The starting design is a 119-residue nanobody, modelled against a helix and neighbouring loops of a JAB domain-containing protein from Anaerolinea. Every structure and effect described here comes from computation, not measurement.

Target sequence: MRFPEDMVEQILNHMQGNLQEERCGLIGGVNGEAHLFLPITNILHSPTRFRMDASEQWQAFQTFEAQGLELMAIVHSHPNGPSVPSPTDLAEFAYPGVLYLIAAPTAEGWQLRGFWLDEGQIREEGLEISRNASS

Starting nanobody: QVQLVESGGGLVQAGGSLRLSCAASGITLSESDNGWYRQAPGKERELVAGITAGDGYTYYADSVKGRFTISRDNAKNTVYLQMNSLKPEDTAVYYCAAIAFPGRVKLYWGQGTQVTVSS

Predicted structure:
Amino acid sequence: MRFPEDMVEQILNHMQGNLQEERCGLIGGVNGEAHLFLPITNILHSPTRFRMDASEQWQAFQTFEAQGLELMAIVHSHPNGPSVPSPTDLAEFAYPGVLYLIAAPTAEGWQLRGFWLDEGQIREEGLEISRNASS
Amino acid sequence: QVQLVESGGGLVQAGGSLRLSCAASGITLSESDNGWYRQAPGKERELVAGITAGDGYTYYADSVKGRFTISRDNAKNTVYLQMNSLKPEDTAVYYCAAIAFPGRVKLYWGQGTQVTVSS
């Protein structure tokens, strides 16, 4: 799963935009390459849970369809850590075959980590961060 | 493979009610986000109601809140839109839509059913 460096920066900037709530978004891609990040409003405004604005979510899927992209990843922040999926994340997010990204602070700054969630099990995916999406 | 088939549209007087159905094949609706869109002549499609995968959280456009109710019957693999207190401005083609994953997670559309509300 490959992510442009500038997209990772864009994601992490969005996630740090309000530390009083989880922030979220959707990533469209093709053949394991991320092409588009769409930030989505968290309607719960909670530091420990998120629910995407439904209108923005449906619009994001229409945007992916129009650009020939598929949902590749779902991303949200844990502003108070930890940098792994919570039991709530496991219970509430069940798109099989979609990468789940967690953005969270660490001692070395905010980091982005990816996970596969399958029947209550977590398996980390090593993210490949490419230098640029210039083409 | 994936089919969403709407039914239940028709002509109804203002103040009346209709129930739309969307029968699905090739996907399991309880594991999908489901929605109803409508498109009136000369206007963009708009989301009127939705229901989430799994937990069944429901949401509505402001223009239909309190009048429309979305529901899902998992045994019949069917999603419904109960439309009460209909107004002429509800006249549109209504489309069933799903975000689902036989293969890749993507958006699926039905072919639509006409609802006409006479004044």

Numbering runs sequentially along each chain, not by an antibody scheme. The target's helix presents Trp58, Phe61 and Gln62, which are covered by the binder's framework residues Tyr37, Leu47 and Trp109 and by hydrophobic side chains of its CDR3 loop. In CDR1, Asp33 hydrogen-bonds to target Tyr95. Salt bridges join Asp55 in CDR2 to target Arg51, and Arg104 in CDR3 to target Glu70. Each round mutates the parent, the best binder design so far.

## Round 1: Positions 99 and 104

Ile99 to Trp and Arg104 to Asn, both in CDR3, lower predicted affinity sharply. The variant cannot be placed reliably. Tryptophan may be too large for isoleucine's spot among target Trp58, Phe61 and Tyr95, and neutral asparagine cannot keep the salt bridge to target Glu70.

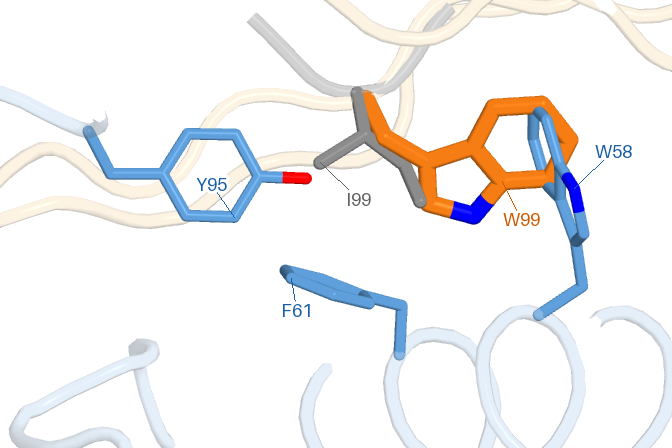
Ile99 to Trp, overlaid on the parent's pose, with the old side chain gray, the new one orange and target Trp58, Phe61 and Tyr95 blue. Dashes in these pictures mark polar contacts in a single prediction; a bond that most other predictions lack is treated as absent in the text.

## Round 2: Positions 54 and 55

With Gly54 to Trp and Asp55 to His in CDR2, the design is expected to be a stronger binder. Where glycine had no steady partner, tryptophan grazes target Phe93 and Ala94. Histidine trades the salt bridge for light contact with target Ala91 and Glu92. Such faint contacts explain little, though a new hydrogen bond from binder Trp109 to target Glu65 may help. This becomes the parent.

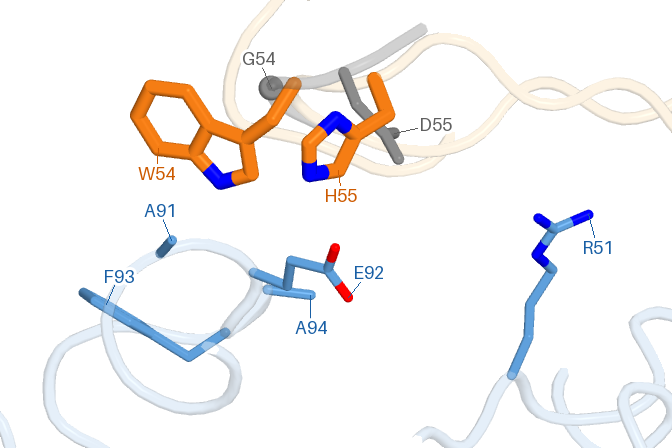
Gly54 to Trp and Asp55 to His, near target Arg51 and Ala91 through Ala94.

## Round 3: Positions 97 and 107

Ala97 to Met and Leu107 to Arg in CDR3 leave predicted affinity about level. Methionine keeps alanine's contact with target Trp58. Arginine leaves target Trp58 and Phe61 and forms a salt bridge with Glu65, perhaps an even trade. The parent stays.

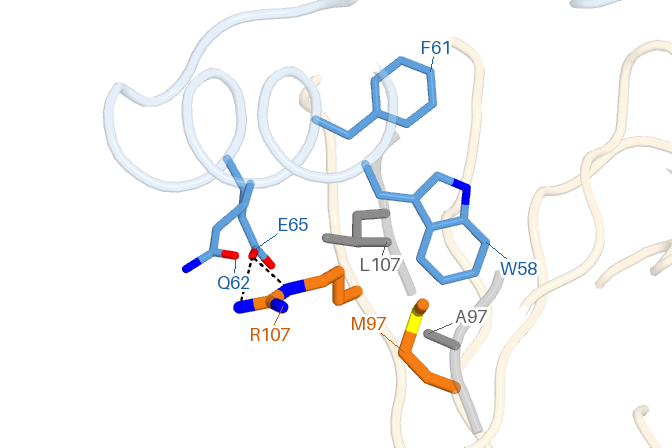
Ala97 to Met and Leu107 to Arg, with target Trp58, Phe61, Gln62 and Glu65.

## Round 4: Positions 53 and 105

Ala53 to Phe in CDR2 and Val105 to Leu in CDR3 are expected to make a much weaker binder. Phenylalanine reaches target Tyr95, but the pose shifts and binder Ile99 loses that ring. Leucine keeps target Phe61 and Leu71 while losing Tyr95 and Val98. The added bulk may unseat CDR3.

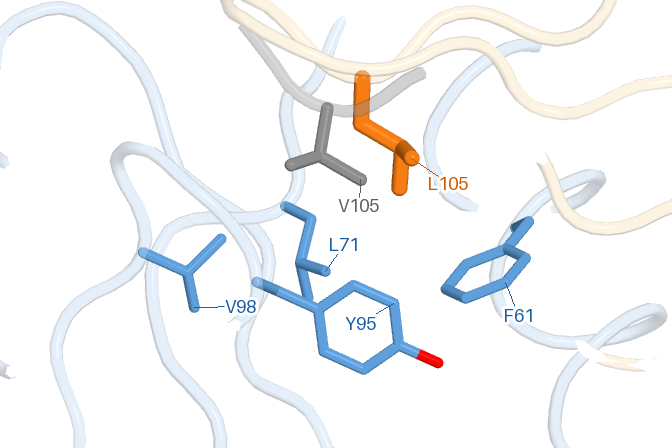
Val105 to Leu, with target Phe61, Leu71, Tyr95 and Val98.

## Round 5: Positions 33 and 99

After Asp33 to Trp and Ile99 to Gln, predicted affinity falls steeply, and no dependable pose emerges. Plausibly, the design misses aspartate's hydrogen bond to target Tyr95, and polar glutamine suits the target's aromatic patch poorly.

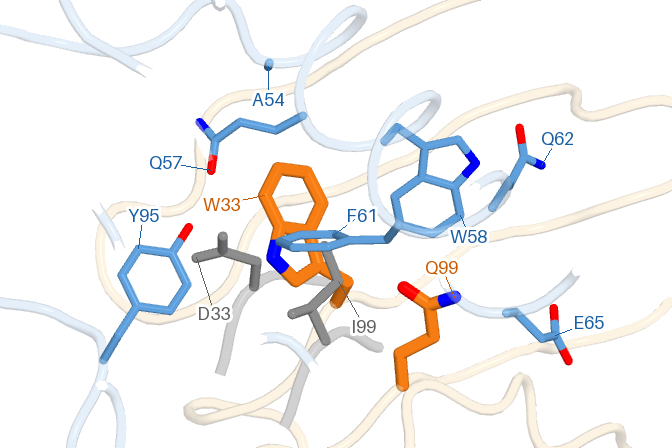
Asp33 to Trp and Ile99 to Gln, near target Trp58, Phe61 and Tyr95.

## Round 6: Positions 35 and 107

Gly35 to Arg in CDR1 and Leu107 to Ile make little difference to predicted affinity. Arginine hydrogen-bonds to target Gln57 and the Ala54 backbone, while isoleucine keeps leucine's partners and adds target Glu65. However, the pose shifts, and framework Tyr37 and Leu47 lose target Gln62 and Trp58 respectively, which may cancel the gains. Neither mutation is kept.

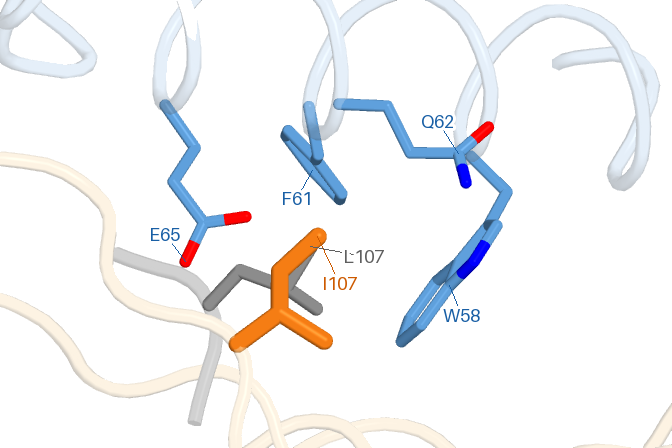
Leu107 to Ile, beside target Trp58, Phe61, Gln62 and Glu65.

## Round 7: Positions 34 and 104

Asn34 to Val in CDR1 and Arg104 to Asp lower predicted affinity. Position 34 only brushes target Trp58 either way. Aspartate loses the salt bridge to target Glu70 and may be repelled by its like charge. CDR3 also sheds contacts with target Trp58, Tyr95 and Pro96.

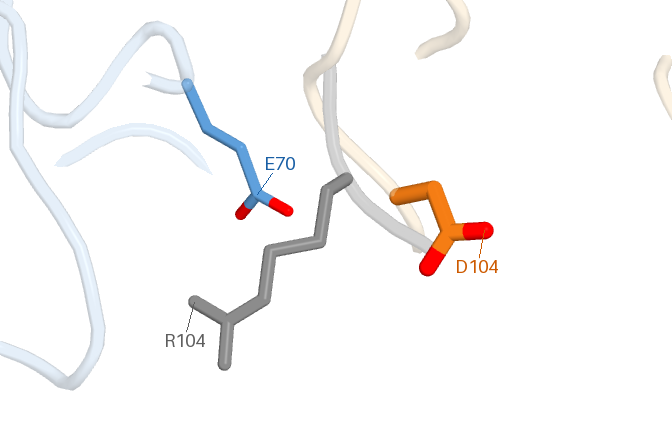
Arg104 to Asp, with target Glu70.

## Round 8: Positions 35 and 59

With Gly35 to Lys and, in CDR2, Tyr59 to Met, a far weaker binder is expected. Lysine forms a salt bridge with target Glu65, and methionine meets target Trp58 instead of Ala54 and Ser55. The nanobody adopts a different pose, suggesting that these contacts come at the expense of the original fit.

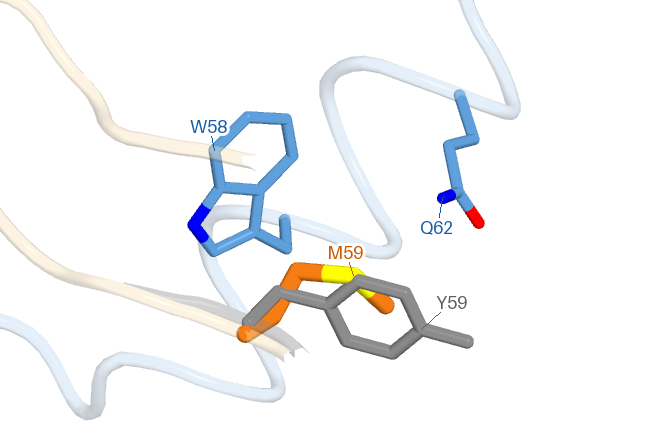
Tyr59 to Met near target Trp58 and Gln62, with the parent overlaid on the new pose.

## Round 9: Positions 97 and 99

Ala97 to Leu and Ile99 to Tyr bring predicted affinity down. Leucine still touches target Trp58, and tyrosine keeps target Trp58 and Phe61 while exchanging Tyr95 for Gln62. The cost may lie in the shifted pose, where binder Phe101 loses target Pro96 and binder Arg104 loses its salt bridge.

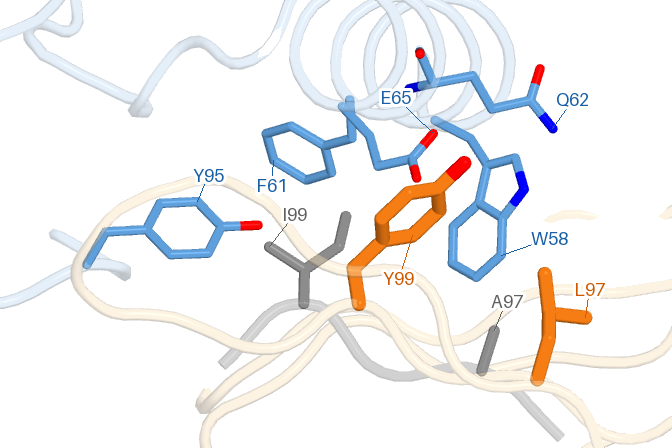
Ala97 to Leu and Ile99 to Tyr, near target Trp58, Phe61, Gln62 and Tyr95.

## Round 10: Positions 33 and 105

The variant with Asp33 to Phe and Val105 to Met is expected to be a weaker binder. Phenylalanine lies against the target's helix but cannot hydrogen-bond to its Tyr95. Methionine gains target Glu65 and Glu70, yet it and binder Ile99 both leave Tyr95. Releasing that ring may outweigh the new contacts.

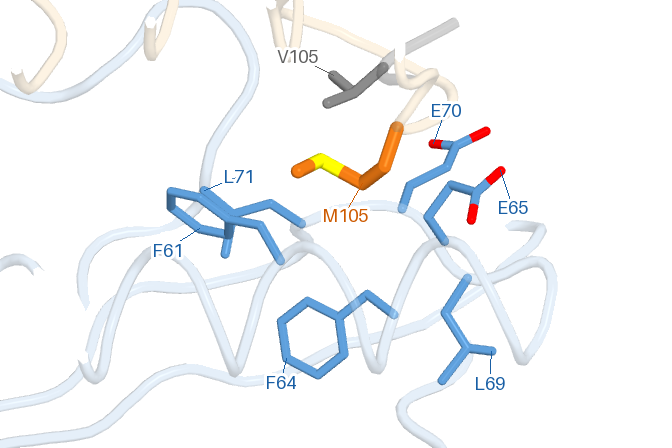
Val105 to Met near target Phe61, Glu65, Glu70 and Leu71, with the parent overlaid on the new pose.

## Round 11: Positions 99 and 105

Ile99 to Arg and Val105 to Phe cause a large fall in predicted affinity. Arginine abandons three aromatic partners for a salt bridge with target Glu65. Phenylalanine moves from target Tyr95 toward Phe64 and Leu69, and binder Tyr37 loses its hold on the helix. One charge pair seems poor compensation for the lost hydrophobic contact.

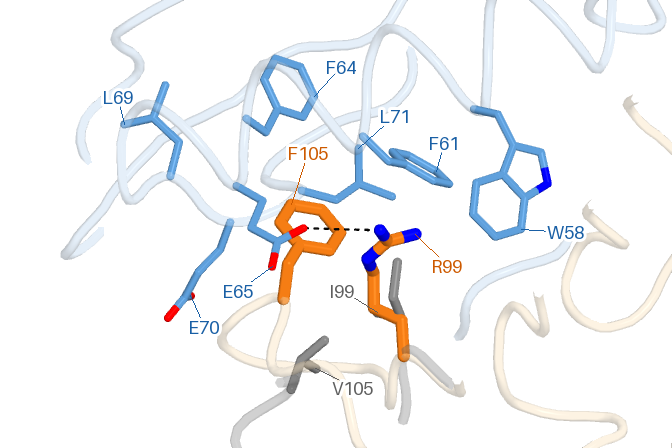
Ile99 to Arg and Val105 to Phe near target Trp58, Phe61, Phe64 and Glu65, with the parent overlaid on the new pose.

## Round 12: Positions 55 and 101

With His55 to Pro and Phe101 to Leu, predicted affinity is essentially unchanged. Proline gives up only faint contacts with target Ala91 and Glu92, and leucine, also hydrophobic, takes phenylalanine's place against target Pro96. The parent remains the round 2 design.

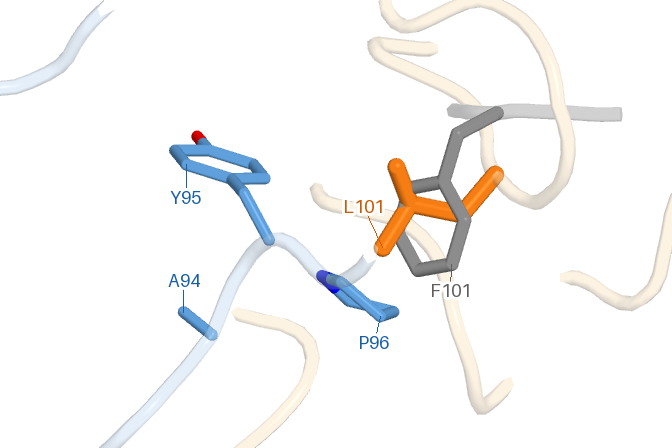
Phe101 to Leu, beside target Ala94, Tyr95 and Pro96.

## Round 13: Positions 57 and 99

Tyr57 to Asp in CDR2 and Ile99 to Phe raise predicted affinity. Tyrosine merely rested against target Arg51, whereas aspartate adds a salt bridge. Phenylalanine contacts target Trp58, Phe61 and Gln62, as tyrosine did in round 9, but has no hydroxyl to accommodate. The pose shifts, bringing binder Asp33 against the same two rings. Either mutation could be responsible, and both are carried forward.

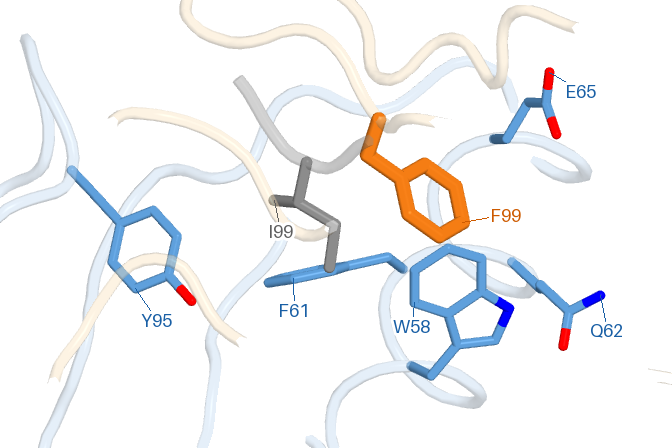
Ile99 to Phe, near target Trp58, Phe61, Gln62 and Tyr95.

## Round 14: Positions 53 and 57

Ala53 to Val and Asp57 to Trp are expected to give a much weaker binder. Valine touches target Tyr95, as alanine does in the new parent. Tryptophan stays against target Arg51 but cannot pair with its charge, a likely contributor to the fall.

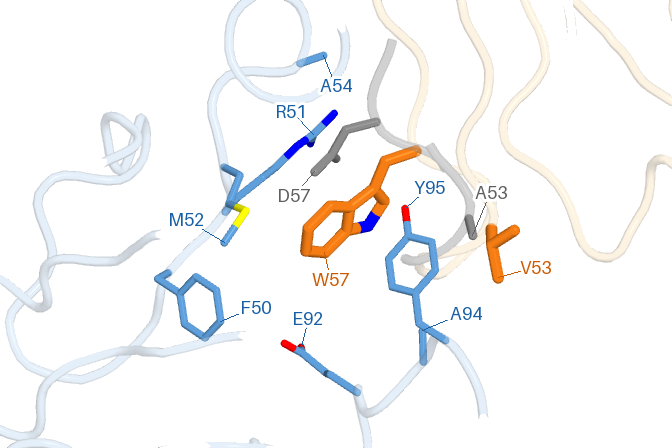
Ala53 to Val and Asp57 to Trp, near target Arg51 and Tyr95.

## Round 15: Positions 55 and 99

After His55 to Asp and Phe99 to Met, predicted affinity drops sharply. In the parent, histidine touches target Arg51 and hydrogen-bonds to target Glu92. Aspartate hardly reaches that glutamate and may be repelled by it. Methionine keeps target Trp58 and Phe61 but loses Gln62.

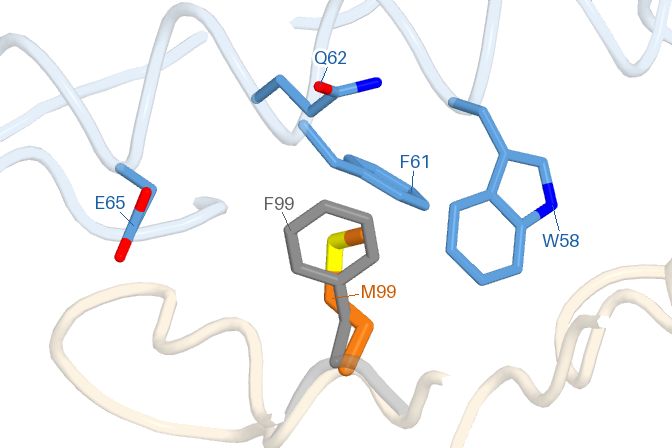
Phe99 to Met, with target Trp58, Phe61, Gln62 and Glu65.

## Round 16: Positions 52 and 59

With Thr52 to Asn and Tyr59 to Phe in CDR2, predicted affinity rises. Asparagine keeps threonine's contact with target Ala54 and adds a hydrogen bond to target Gln57, which may account for the gain. Phenylalanine retains target Ala54, Ser55 and Trp58, so tyrosine's hydroxyl appears dispensable. This becomes the parent.

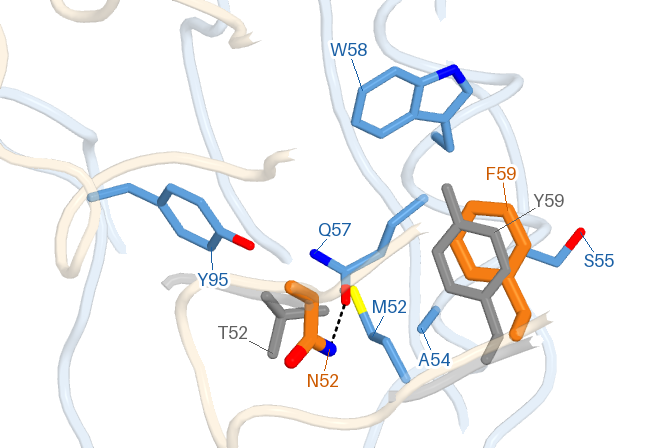
Thr52 to Asn and Tyr59 to Phe, near target Ala54, Ser55, Gln57 and Trp58.

## Round 17: Positions 55 and 99

His55 to Tyr and Phe99 to Met yield what is expected to be a far weaker binder. Tyrosine keeps target Arg51 and hydrogen-bonds to the Phe50 backbone, but leaves Glu92. Methionine again loses target Gln62. The repeat suggests that a flexible chain replaces the ring poorly, although position 55 changes both times.

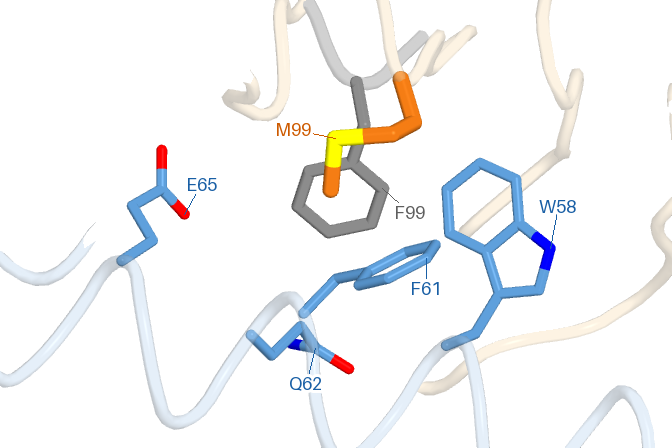
Phe99 to Met, beside target Trp58, Phe61, Gln62 and Glu65.

## Round 18: Positions 57 and 59

Asp57 to Gly and Phe59 to Thr greatly reduce predicted affinity. Glycine removes the salt bridge to target Arg51. Threonine keeps target Ala54 and Ser55 but seems too short to reach Trp58, which binder Leu107 also loses.

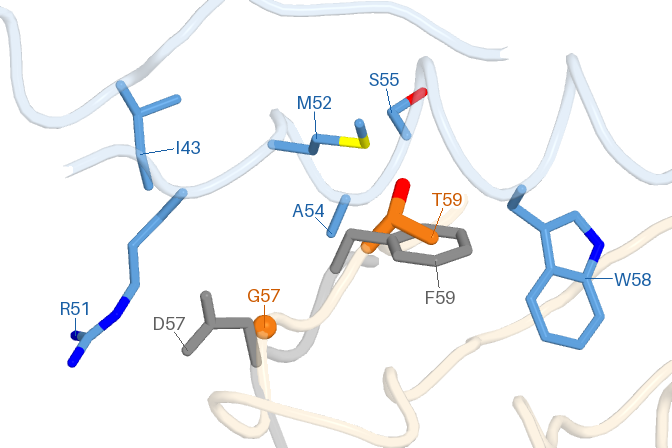
Asp57 to Gly and Phe59 to Thr, near target Arg51, Ala54, Ser55 and Trp58.

## What the target wants

The best design comes from round 16 and is expected to be a much stronger binder than the start. It carries Thr52 to Asn, Gly54 to Trp, Asp55 to His, Tyr57 to Asp, Tyr59 to Phe and Ile99 to Phe, and its interface is predicted with confidence.

Final nanobody: QVQLVESGGGLVQAGGSLRLSCAASGITLSESDNGWYRQAPGKERELVAGINAWHGDTFYADSVKGRFTISRDNAKNTVYLQMNSLKPEDTAVYYCAAFAFPGRVKLYWGQGTQVTVSS

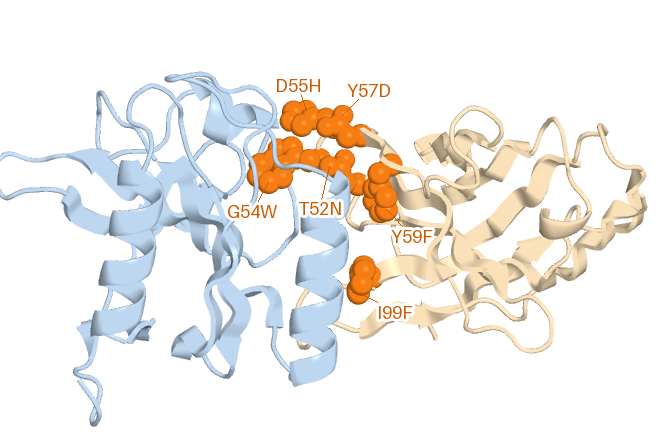
The final complex, with the target pale blue, the binder pale orange and the mutated side chains as orange spheres.

The predictions favor hydrophobic cover over the target's Trp58 and Phe61 patch, supplied by binder Phe99, Phe59, Tyr37, Leu47, Phe101, Leu107 and a compact Val105. In CDR2 they favor a broad Trp54 against target Phe50, Met52, Glu92 and Ala94, with His55 beside target Arg51 and Glu92. Matched polar groups complete the interface: binder Asp57 with target Arg51, binder Asn52 with target Gln57, and binder Asp33 with target Tyr95.

Because mutations come in pairs, individual preferences remain inferences. Within that limit, the predictions disfavor extra bulk at binder positions 53 and 105, aromatic rings at 33, removal of the acid at 57, and oversized, polar or flexible side chains at 99. They also give little reward for new salt bridges that displace existing contacts on the target's aromatic patch.